Target, a GxxExxY protein from Gemmatimonas sp.: MMDDSLTDGITADVVDASIQIHRDLGPGLLEWVYELPLKDEIERRGYVVERQKELPLTYRGRTLNHAFRMDLLVNGRILVEVKSSERPSRVHARELFTSLRIMRLPVGLVTNFGLDRMIDGSNRVTTQRFVP
Starting binder, a nanobody: QVQLVESGGGLVQPGGSLRLSCAASGITSDINIMGWYRQAPGKQRELVARSLNDSNIYYADSVKGRFTISRDNDKSTVYLQMNSLKPEDTAVYYCNIWTFPGRRATHDNSWGQGTQVTVSS

Folding the sequences together gives this model.
């Protein structure tokens, strides 16, 4: 079971890493272009990162392979969705909430590289309680 | 392996102009993001401008309207035209390239050696 303070530390590192990548590349690139250096930077900070992990969905007894694809999964517990959009991050937060429910994960982050400031593009989402 | 060689730095008076050049060799990828960064003494290196292509260019707010990045794809060369130079533009300027062979391949990030730009009376 992951400690709340350990989870807070990991999410802070992911946000800081995304700020660095956004500073290095600027906004307006394709999402997968940000995913690659972000994965490497999170790994450099000592975490295990799975990229583009696919999960099957079972629907009415059928397995639908490739139904959901995660952008980044940090230490098997923290889902990070990478966006490059000028739209408000709250739209992406709703999509992330659905992914967290399906994956039975407690915490995720939206990292939206499409805005001028990365902090405005960063949103923490939980399935257990509201996180402002 | 990508190699980058900068040129065009020097000493210039405030209000003057310089044109930096960066010649790249060894590029084997179709997606290449070329850019200019600068580092003043005691400060972090910062992005000045980068170009994915002619229609996808980013400038730092501090240089917009004064600096222009351009590329000559036939010669694998990127340029930075710096006009209306100010003392705060004094820094070592570095050329950089990010190469992305594809979604599932290893990306790379290469730096030039740097060229000094000094803006002083």
């Amino acid at each position: 079971m992951m400690d709340d303070s350990l989870t807070d530390g990991i999410t802070a590192d992911v946000v800081d890493a995304s700020i660095q990548i956004h500073r290095d590349l600027g906004p307006g690139l394709l999402e997968w272009v940000y995913e690659l250096p972000l994965k490497d930077e999170i790994e450099r900070r000592g975490y295990v990162v799975e990229r583009q992990k696919e999960l099957p969905l079972t629907y009415r007894g059928r397995t639908l392979n490739h139904a959901f694809r995660m952008d980044l999964l940090v230490n098997g517990r923290i889902l990070v969705e990478v966006k490059s959009s000028e739209r408000p991050s709250r739209v992406h937060a709703r999509e992330l909430f659905t992914s967290l429910r399906i994956m039975r994960l407690p915490v995720g982050l939206v990292t939206n590289f499409g805005l001028d400031r990365m902090i405005d593009g960063s949103n923490r989402v939980t399935t257990q309680r509201f996180v402002p | 392996q990508v190699q980058l060689v900068e040129s065009g730095g020097g000493l210039v008076q405030p209000g003057g102009s310089l044109r930096l050049s960066c010649a790249a060799s060894g590029i084997t990828s179709d997606i290449n993001i070329m850019g200019w960064y600068r580092q003043a003494p005691g400060k972090q290196r910062e992005l000045v401008a980068r170009s994915l292509n002619d229609s996808n260019i980013y400038y730092a707010d501090s240089v917009k309207g004064r600096f222009t990045i351009s590329r000559d794809n036939d010669k694998s060369t990127v340029y930075l035209q710096m006009n209306s130079l100010k003392p705060e533009d004094t820094a070592v300027y570095y050329c950089n390239i990010w190469t992305f062979p594809g979604r599932r391949a290893t990306h790379d990030n290469s730096w030039g050696q740097g060229t000094q730009v000094t803006v002083s009376s």

Every structure and every binding effect described here is computed; nothing was measured. Residues are numbered sequentially along each chain as shown.

The modelled site on the target is mostly greasy. Its helices offer L25, W32, V33, L36 and P37, with the acidic D24 and D40 close by, and the loop G26-P27-G28-L29 runs alongside. The starting nanobody meets it with all three CDRs. In CDR1, the binder's I31 packs on the target's W32 and I33 on L29. In CDR2, R50 hydrogen-bonds to the backbone of L25 and P27, L52 packs on L29, N56 hydrogen-bonds to the backbone of G28, and Y58 packs on P27. In CDR3, W98 covers L25 and P37, F100 sits on W32, V33 and L36, R103 lies against W32, and H107 packs on L36, P37 and D40. Framework residues Y37 and L47 reach D24 and L25. This nanobody is the first current lead, and each mutant below is compared with the lead of its moment.

The binder's G102, in CDR3, only grazes the target's W32 and L36. What does the replacement G102->L do?

Prediction: The mutant is predicted to bind worse, so the lead stays. L102 finds no lasting contact with the target. The binder's H107 gains a hydrogen bond to D40, but R103 loses its packing on W32 and its backbone hydrogen bond to R51. Probably the bulkier side chain disturbs the neighboring loop.

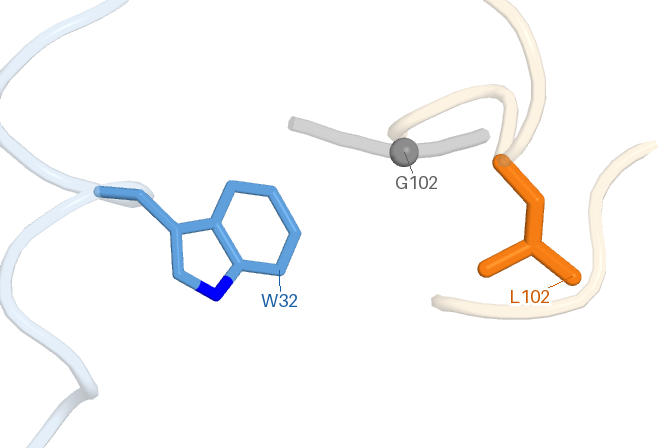
Close-up of G102->L, with the old residue gray, the new side chain orange and the target's W32 blue. The close-ups each come from a single predicted structure, whose polar contacts are dashed; the text goes by what most predictions agree on, which may be fewer bonds.

Three replacements now come together: I33->S, R50->Y and F100->L. In the lead, I33 packs on the target's L29, R50 bonds to the backbone of L25 and P27, and F100 covers W32, V33 and L36. How does the mutant compare?

Prediction: It is strongly disfavored by the calculation, and the lead is kept. The model finds no trustworthy placement, so there are no new contacts to read. Two greasy side chains shrink and a positive charge disappears, but this mutant alone cannot say which change matters most.

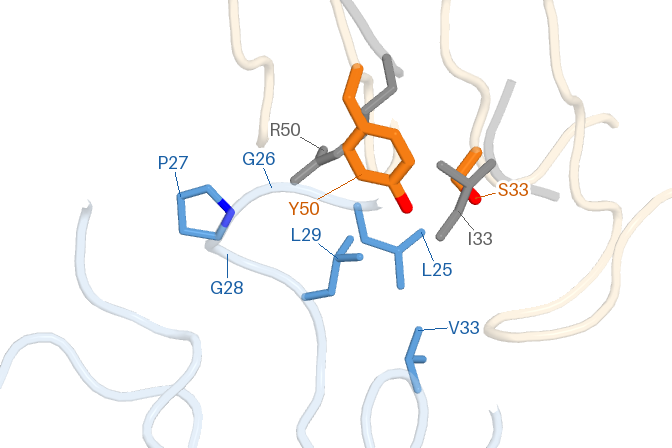
Close-up of I33->S and R50->Y laid onto the earlier design's pose, near the target's L25, G26, P27, G28, L29 and V33.

F100 of the binder rests on the target's W32, V33 and L36. Can a branched aliphatic side chain stand in for it, as in F100->I?

Prediction: This mutant is expected to be a far weaker binder, and the lead does not change. No reliable pose emerges for I100. A likely reason is that isoleucine, though greasy, lacks the aromatic ring that F100 lays against this patch.

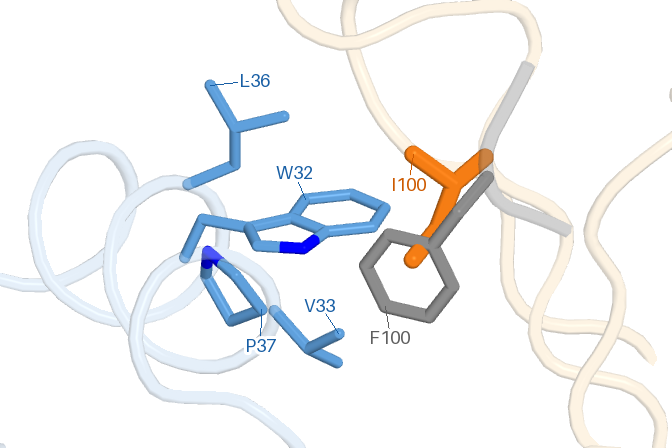
Close-up of F100->I beside the target's W32, V33, L36 and P37.

The same binder position, with the same three target contacts, takes another aliphatic residue: F100->L, this time alone. Does the shape of the side chain change the answer?

Prediction: The calculation again disfavors the mutant by a wide margin, and the lead remains. L100 has no dependable placement either. The inference is the same: greasiness without an aromatic ring seems not to be enough here.

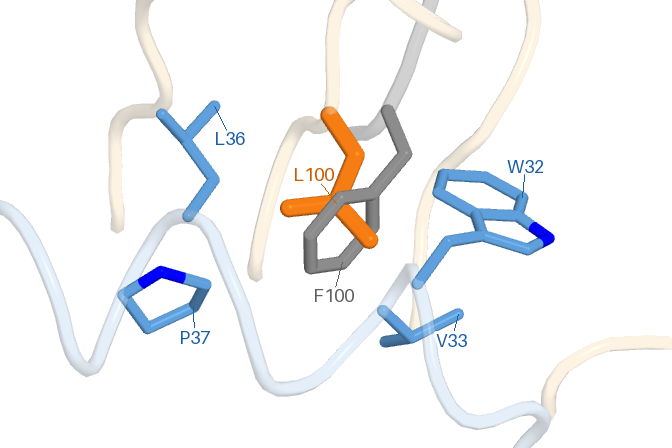
Close-up of F100->L beside the target's W32, V33, L36 and P37.

Back to G102, which skims the target's W32 and L36. What happens with the rigid residue in G102->P?

Prediction: The mutant is predicted to bind worse and is not carried forward. P102 makes no steady contact of its own. F100 adds packing on the target's P37, yet L47 comes off L25, and R103 loses both W32 and its backbone bond to R51. Proline restricts the backbone, which may be why the loop resettles less well.

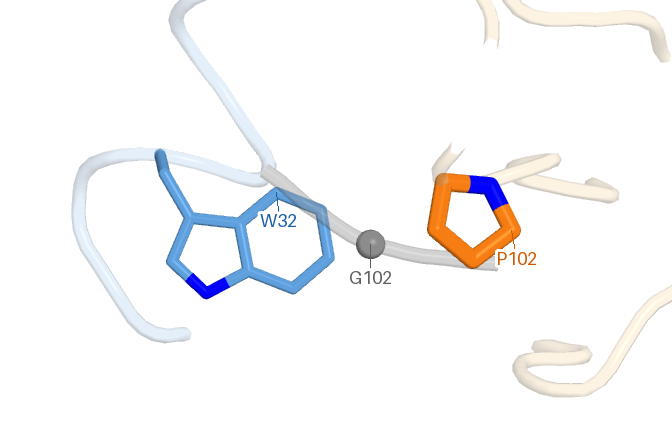
Close-up of G102->P near the target's W32.

The binder's R50 hydrogen-bonds through its side chain to the backbone of the target's L25 and P27, and packs on L29. What if an aromatic residue takes its place, R50->Y, with nothing else altered?

Prediction: A much weaker binder is expected, and the lead holds. The pose is not reliable enough to show what Y50 would touch. Tyrosine is uncharged and shorter than arginine, so it probably cannot replace both backbone bonds.

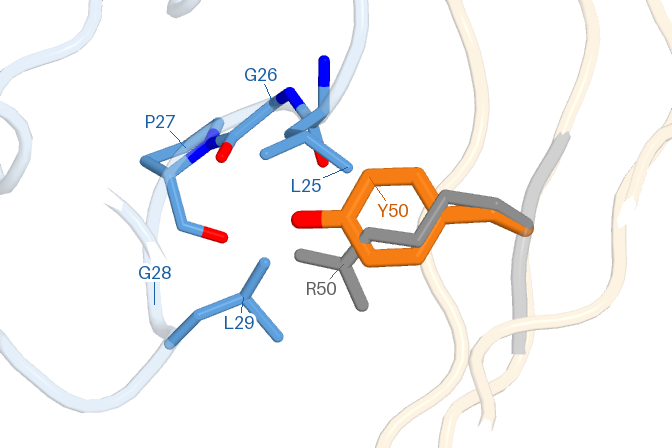
Close-up of R50->Y laid onto the earlier design's pose, near the target's L25, G26, P27, G28 and L29.

Another triple: I33->F, F100->R and G102->N. The old I33 packs on the target's L29, F100 on W32, V33 and L36, and G102 barely meets W32 and L36. Where does this mutant land?

Prediction: It is predicted to bind far worse, leaving the lead as it was. No placement can be trusted at any of the three positions. Putting a charged arginine where F100 met a greasy patch is a plausible contributor, but the three effects cannot be separated.

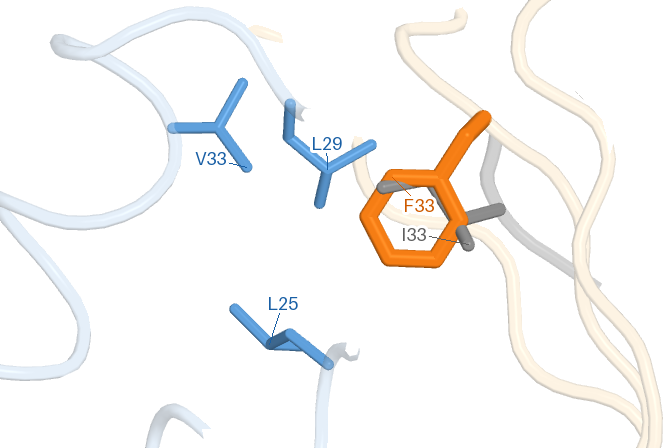
Close-up of I33->F near the target's L25, L29 and V33.

H107, late in the binder's CDR3, packs on the target's L36, P37 and D40. What does H107->Y change?

Prediction: The mutant is predicted to bind better and becomes the current lead. Y107 keeps all three packing contacts and adds a hydrogen bond to D40. Tyrosine likely suits the spot because it offers a large aromatic surface and a polar group together.

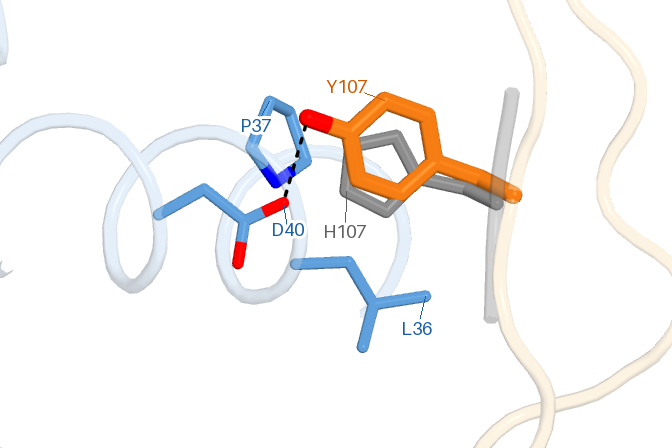
Close-up of H107->Y beside the target's L36, P37 and D40.

On that lead, three replacements arrive at once: I31->F, A105->S and N109->I. I31 packs on the target's W32, A105 just grazes L36, and N109 has no steady contact. What is the combined effect?

Prediction: The calculation favors this mutant, which is the new current lead with all three replacements. F31 packs on V33 as well as W32, S105 lightly meets L36 and R51, and I109 still touches nothing steadily. R104 takes over from R103 the packing on W32 and the backbone bond to R51. The larger aromatic F31 may help, but no single replacement can be given the credit.

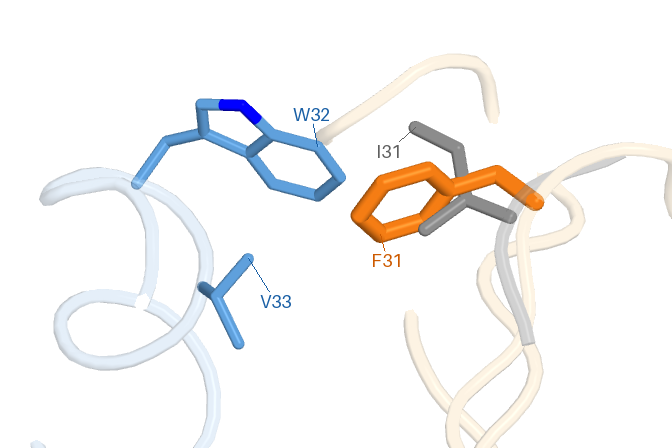
Close-up of I31->F beside the target's W32 and V33.

Now N56->L, Y58->H and F100->Y are combined. In the lead, N56 bonds to the backbone of the target's G28, Y58 packs on G26 and P27, and F100 covers W32, V33 and L36. Is the exchange worthwhile?

Prediction: The mutant is expected to be a weaker binder, so the lead stands. L56 only brushes G28, and H58 keeps P27 but not G26. Y100 holds W32 and V33 and bonds to the backbone of V33, but leaves L36. Elsewhere, I33 and L52 come off L29, and L47 off L25. Leucine cannot make the side-chain hydrogen bond of N56, one possible cause among several.

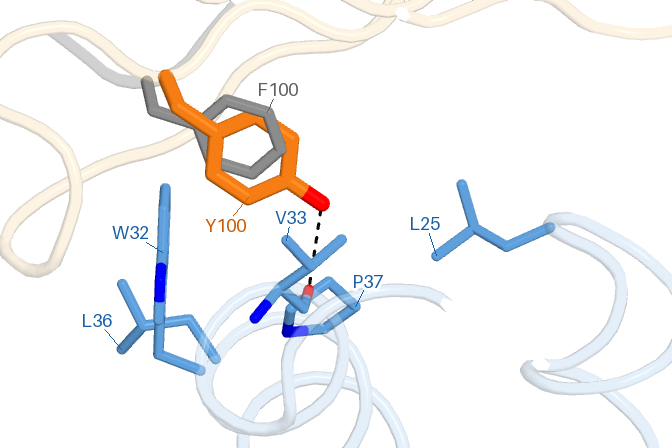
Close-up of F100->Y beside the target's L25, W32, V33, L36 and P37.

N53, in the binder's CDR2, has no steady contact with the target. Does N53->S matter?

Prediction: Hardly; the mutant is predicted to bind about as well as the lead, which is retained. S53 has no steady contact either, which fits a position that seems to lie outside the interface.

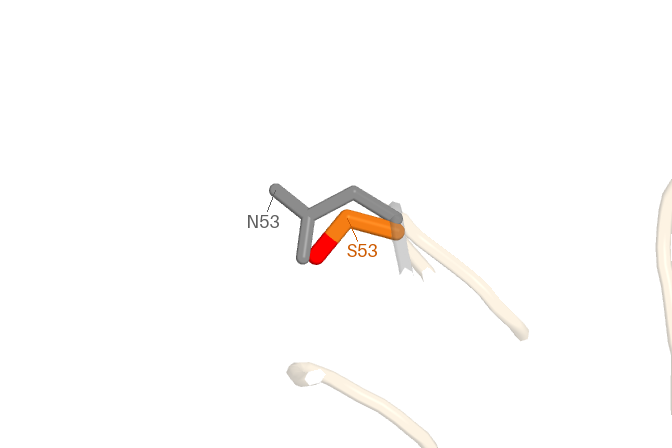
Close-up of N53->S, where no target residue is close enough to be drawn.

T99 sits in CDR3 between two major contact residues, W98 and F100, yet makes no steady contact itself. What follows from T99->V?

Prediction: The calculation shows no clear preference, and the lead is unchanged. V99 also stays free of the target, while R103 gains packing on W32. The swap is between side chains of similar size, so a small effect is unsurprising.

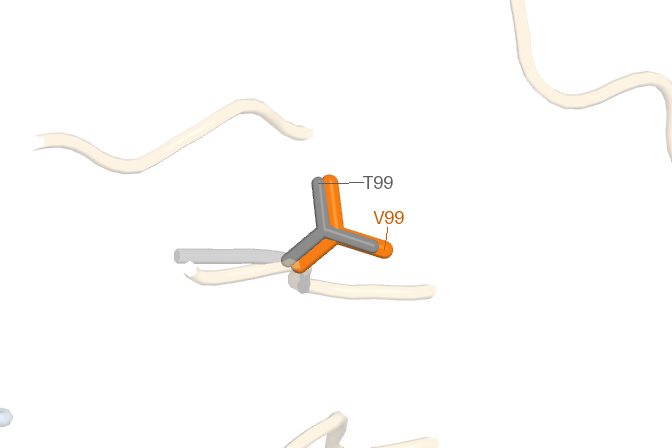
Close-up of T99->V, where no target residue is close enough to be drawn.

T106, next to Y107 in the binder, lightly touches the target's L36. How does T106->G fare?

Prediction: It is expected to bind about equally well, and the lead carries on. G106 still grazes L36. The packing on W32 and the backbone bond to R51 pass from R104 back to R103, which suggests that either arginine can fill that role.

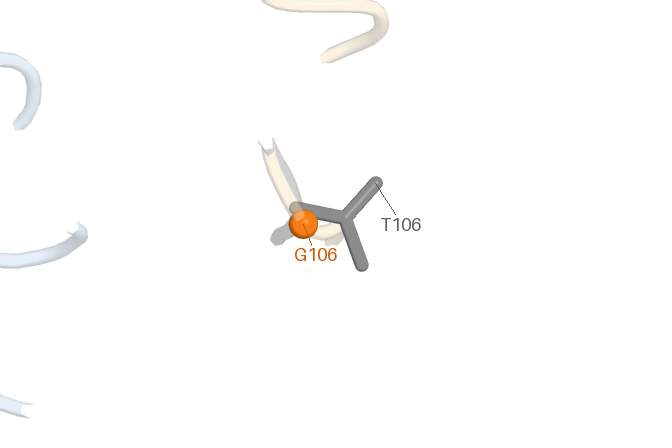
Close-up of T106->G, where no target residue is close enough to be drawn.

Next, L52->V, Y58->E and R104->K together. L52 packs on the target's L29, Y58 on G26 and P27, and R104 on W32, with a backbone bond to R51. What does the mutant lose or gain?

Prediction: It is predicted to bind far worse, and the lead is kept. V52 still packs on L29, and K104 preserves both of the old contacts, but E58 barely meets G26 and P27. R50 gains bonds to the backbone of R23 and D24, while Y37 loses its bond to D24, I33 leaves L29 and L47 leaves L25. Losing the aromatic ring at 58 is a reasonable suspect, not an isolated cause.

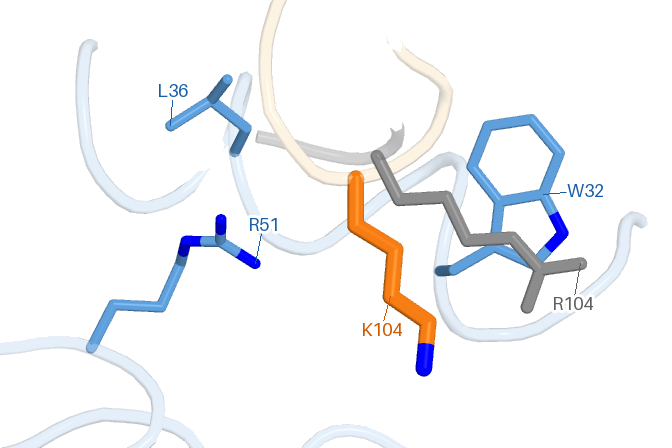
Close-up of R104->K beside the target's W32, L36 and R51.

Another set is Y58->W, R104->M and Y107->T. Y58 packs on the target's G26 and P27, R104 on W32 with its backbone bond to R51, and Y107 on L36, P37 and D40 with a hydrogen bond to D40. What is the result?

Prediction: The mutant is disfavored by a large margin, and the lead remains. W58 keeps only P27, and M104 merely brushes R51 and Q52, though R103 picks up the W32 and R51 contacts. T107 retains the bond to D40 but packs only on L36. Threonine is small and not aromatic, which may contribute, though the set was not separated.

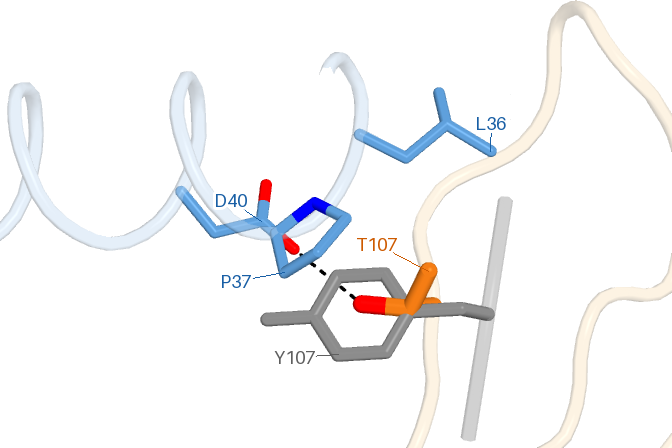
Close-up of Y107->T beside the target's L36, P37 and D40.

Consider L52->Q, N56->P and F100->D. L52 packs on the target's L29, N56 bonds to the backbone of G28, and F100 covers W32, V33 and L36. How does this mutant rank?

Prediction: A far weaker binder is expected, so the lead is not replaced. None of the three new residues has a credible pose. Aspartate's negative charge is a poor match for the greasy patch under F100, but the other two replacements may share the blame.

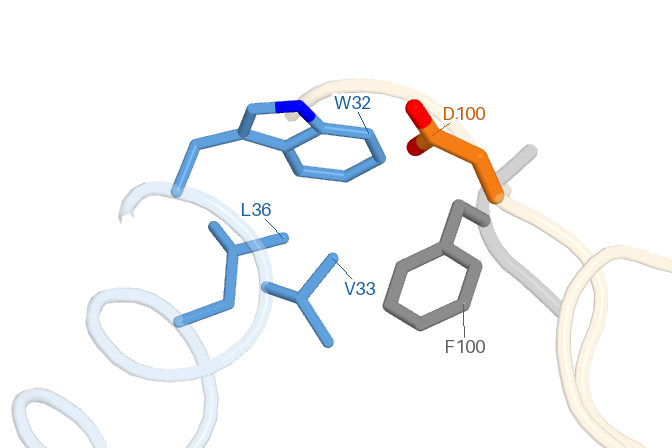
Close-up of F100->D laid onto the earlier design's pose, near the target's W32, V33 and L36.

The overall best is therefore the lead carrying H107->Y, I31->F, A105->S and N109->I, predicted to bind far better than the starting nanobody, with a confident modelled interface: QVQLVESGGGLVQPGGSLRLSCAASGITSDFNIMGWYRQAPGKQRELVARSLNDSNIYYADSVKGRFTISRDNDKSTVYLQMNSLKPEDTAVYYCNIWTFPGRRSTYDISWGQGTQVTVSS

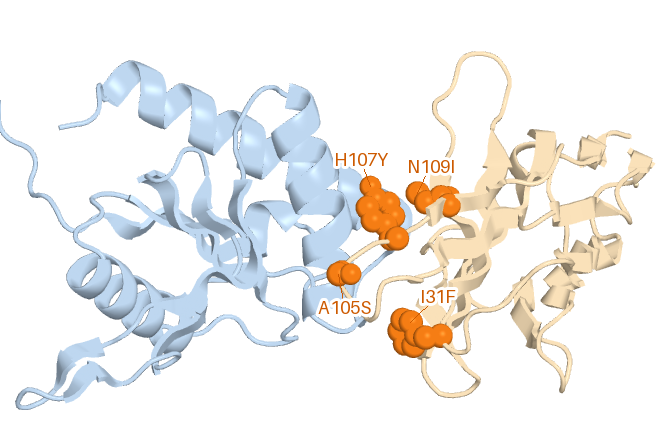
The whole final complex, target pale blue and binder pale orange, with the side chains that differ from the start as orange spheres.

What does this target want from a binder? The predictions favor an aromatic residue at 100, over the target's W32, V33 and L36. Isoleucine and leucine each fail there alone; arginine and aspartate appear only in failing combinations, and tyrosine only in a weaker one. They also favor arginine at 50 for the loop's backbone, since tyrosine alone is strongly disfavored. At 107, tyrosine improves on histidine by pairing broad packing with a bond to D40. That bond alone does not secure a good result, as the G102->L and Y107->T mutants show.

Other lessons are less certain. Phenylalanine at 31 looks suited to W32 and V33, but it was tested only with two companions. Greasy residues at 33 and 52 for L29, asparagine at 56 for G28 and tyrosine at 58 for G26 and P27 are sensible to keep, although their replacements were never tested alone. W98, Y37 and L47 make contacts but were never varied. G102 is best left as glycine, since leucine and proline each weaken the prediction. One arginine at 103 or 104 should stay against W32 and R51. Positions 53, 99 and 106 tolerate the single changes tried, so they offer freedom rather than gain. Above all, avoid trading the central aromatic residue for an aliphatic one, or giving up R50.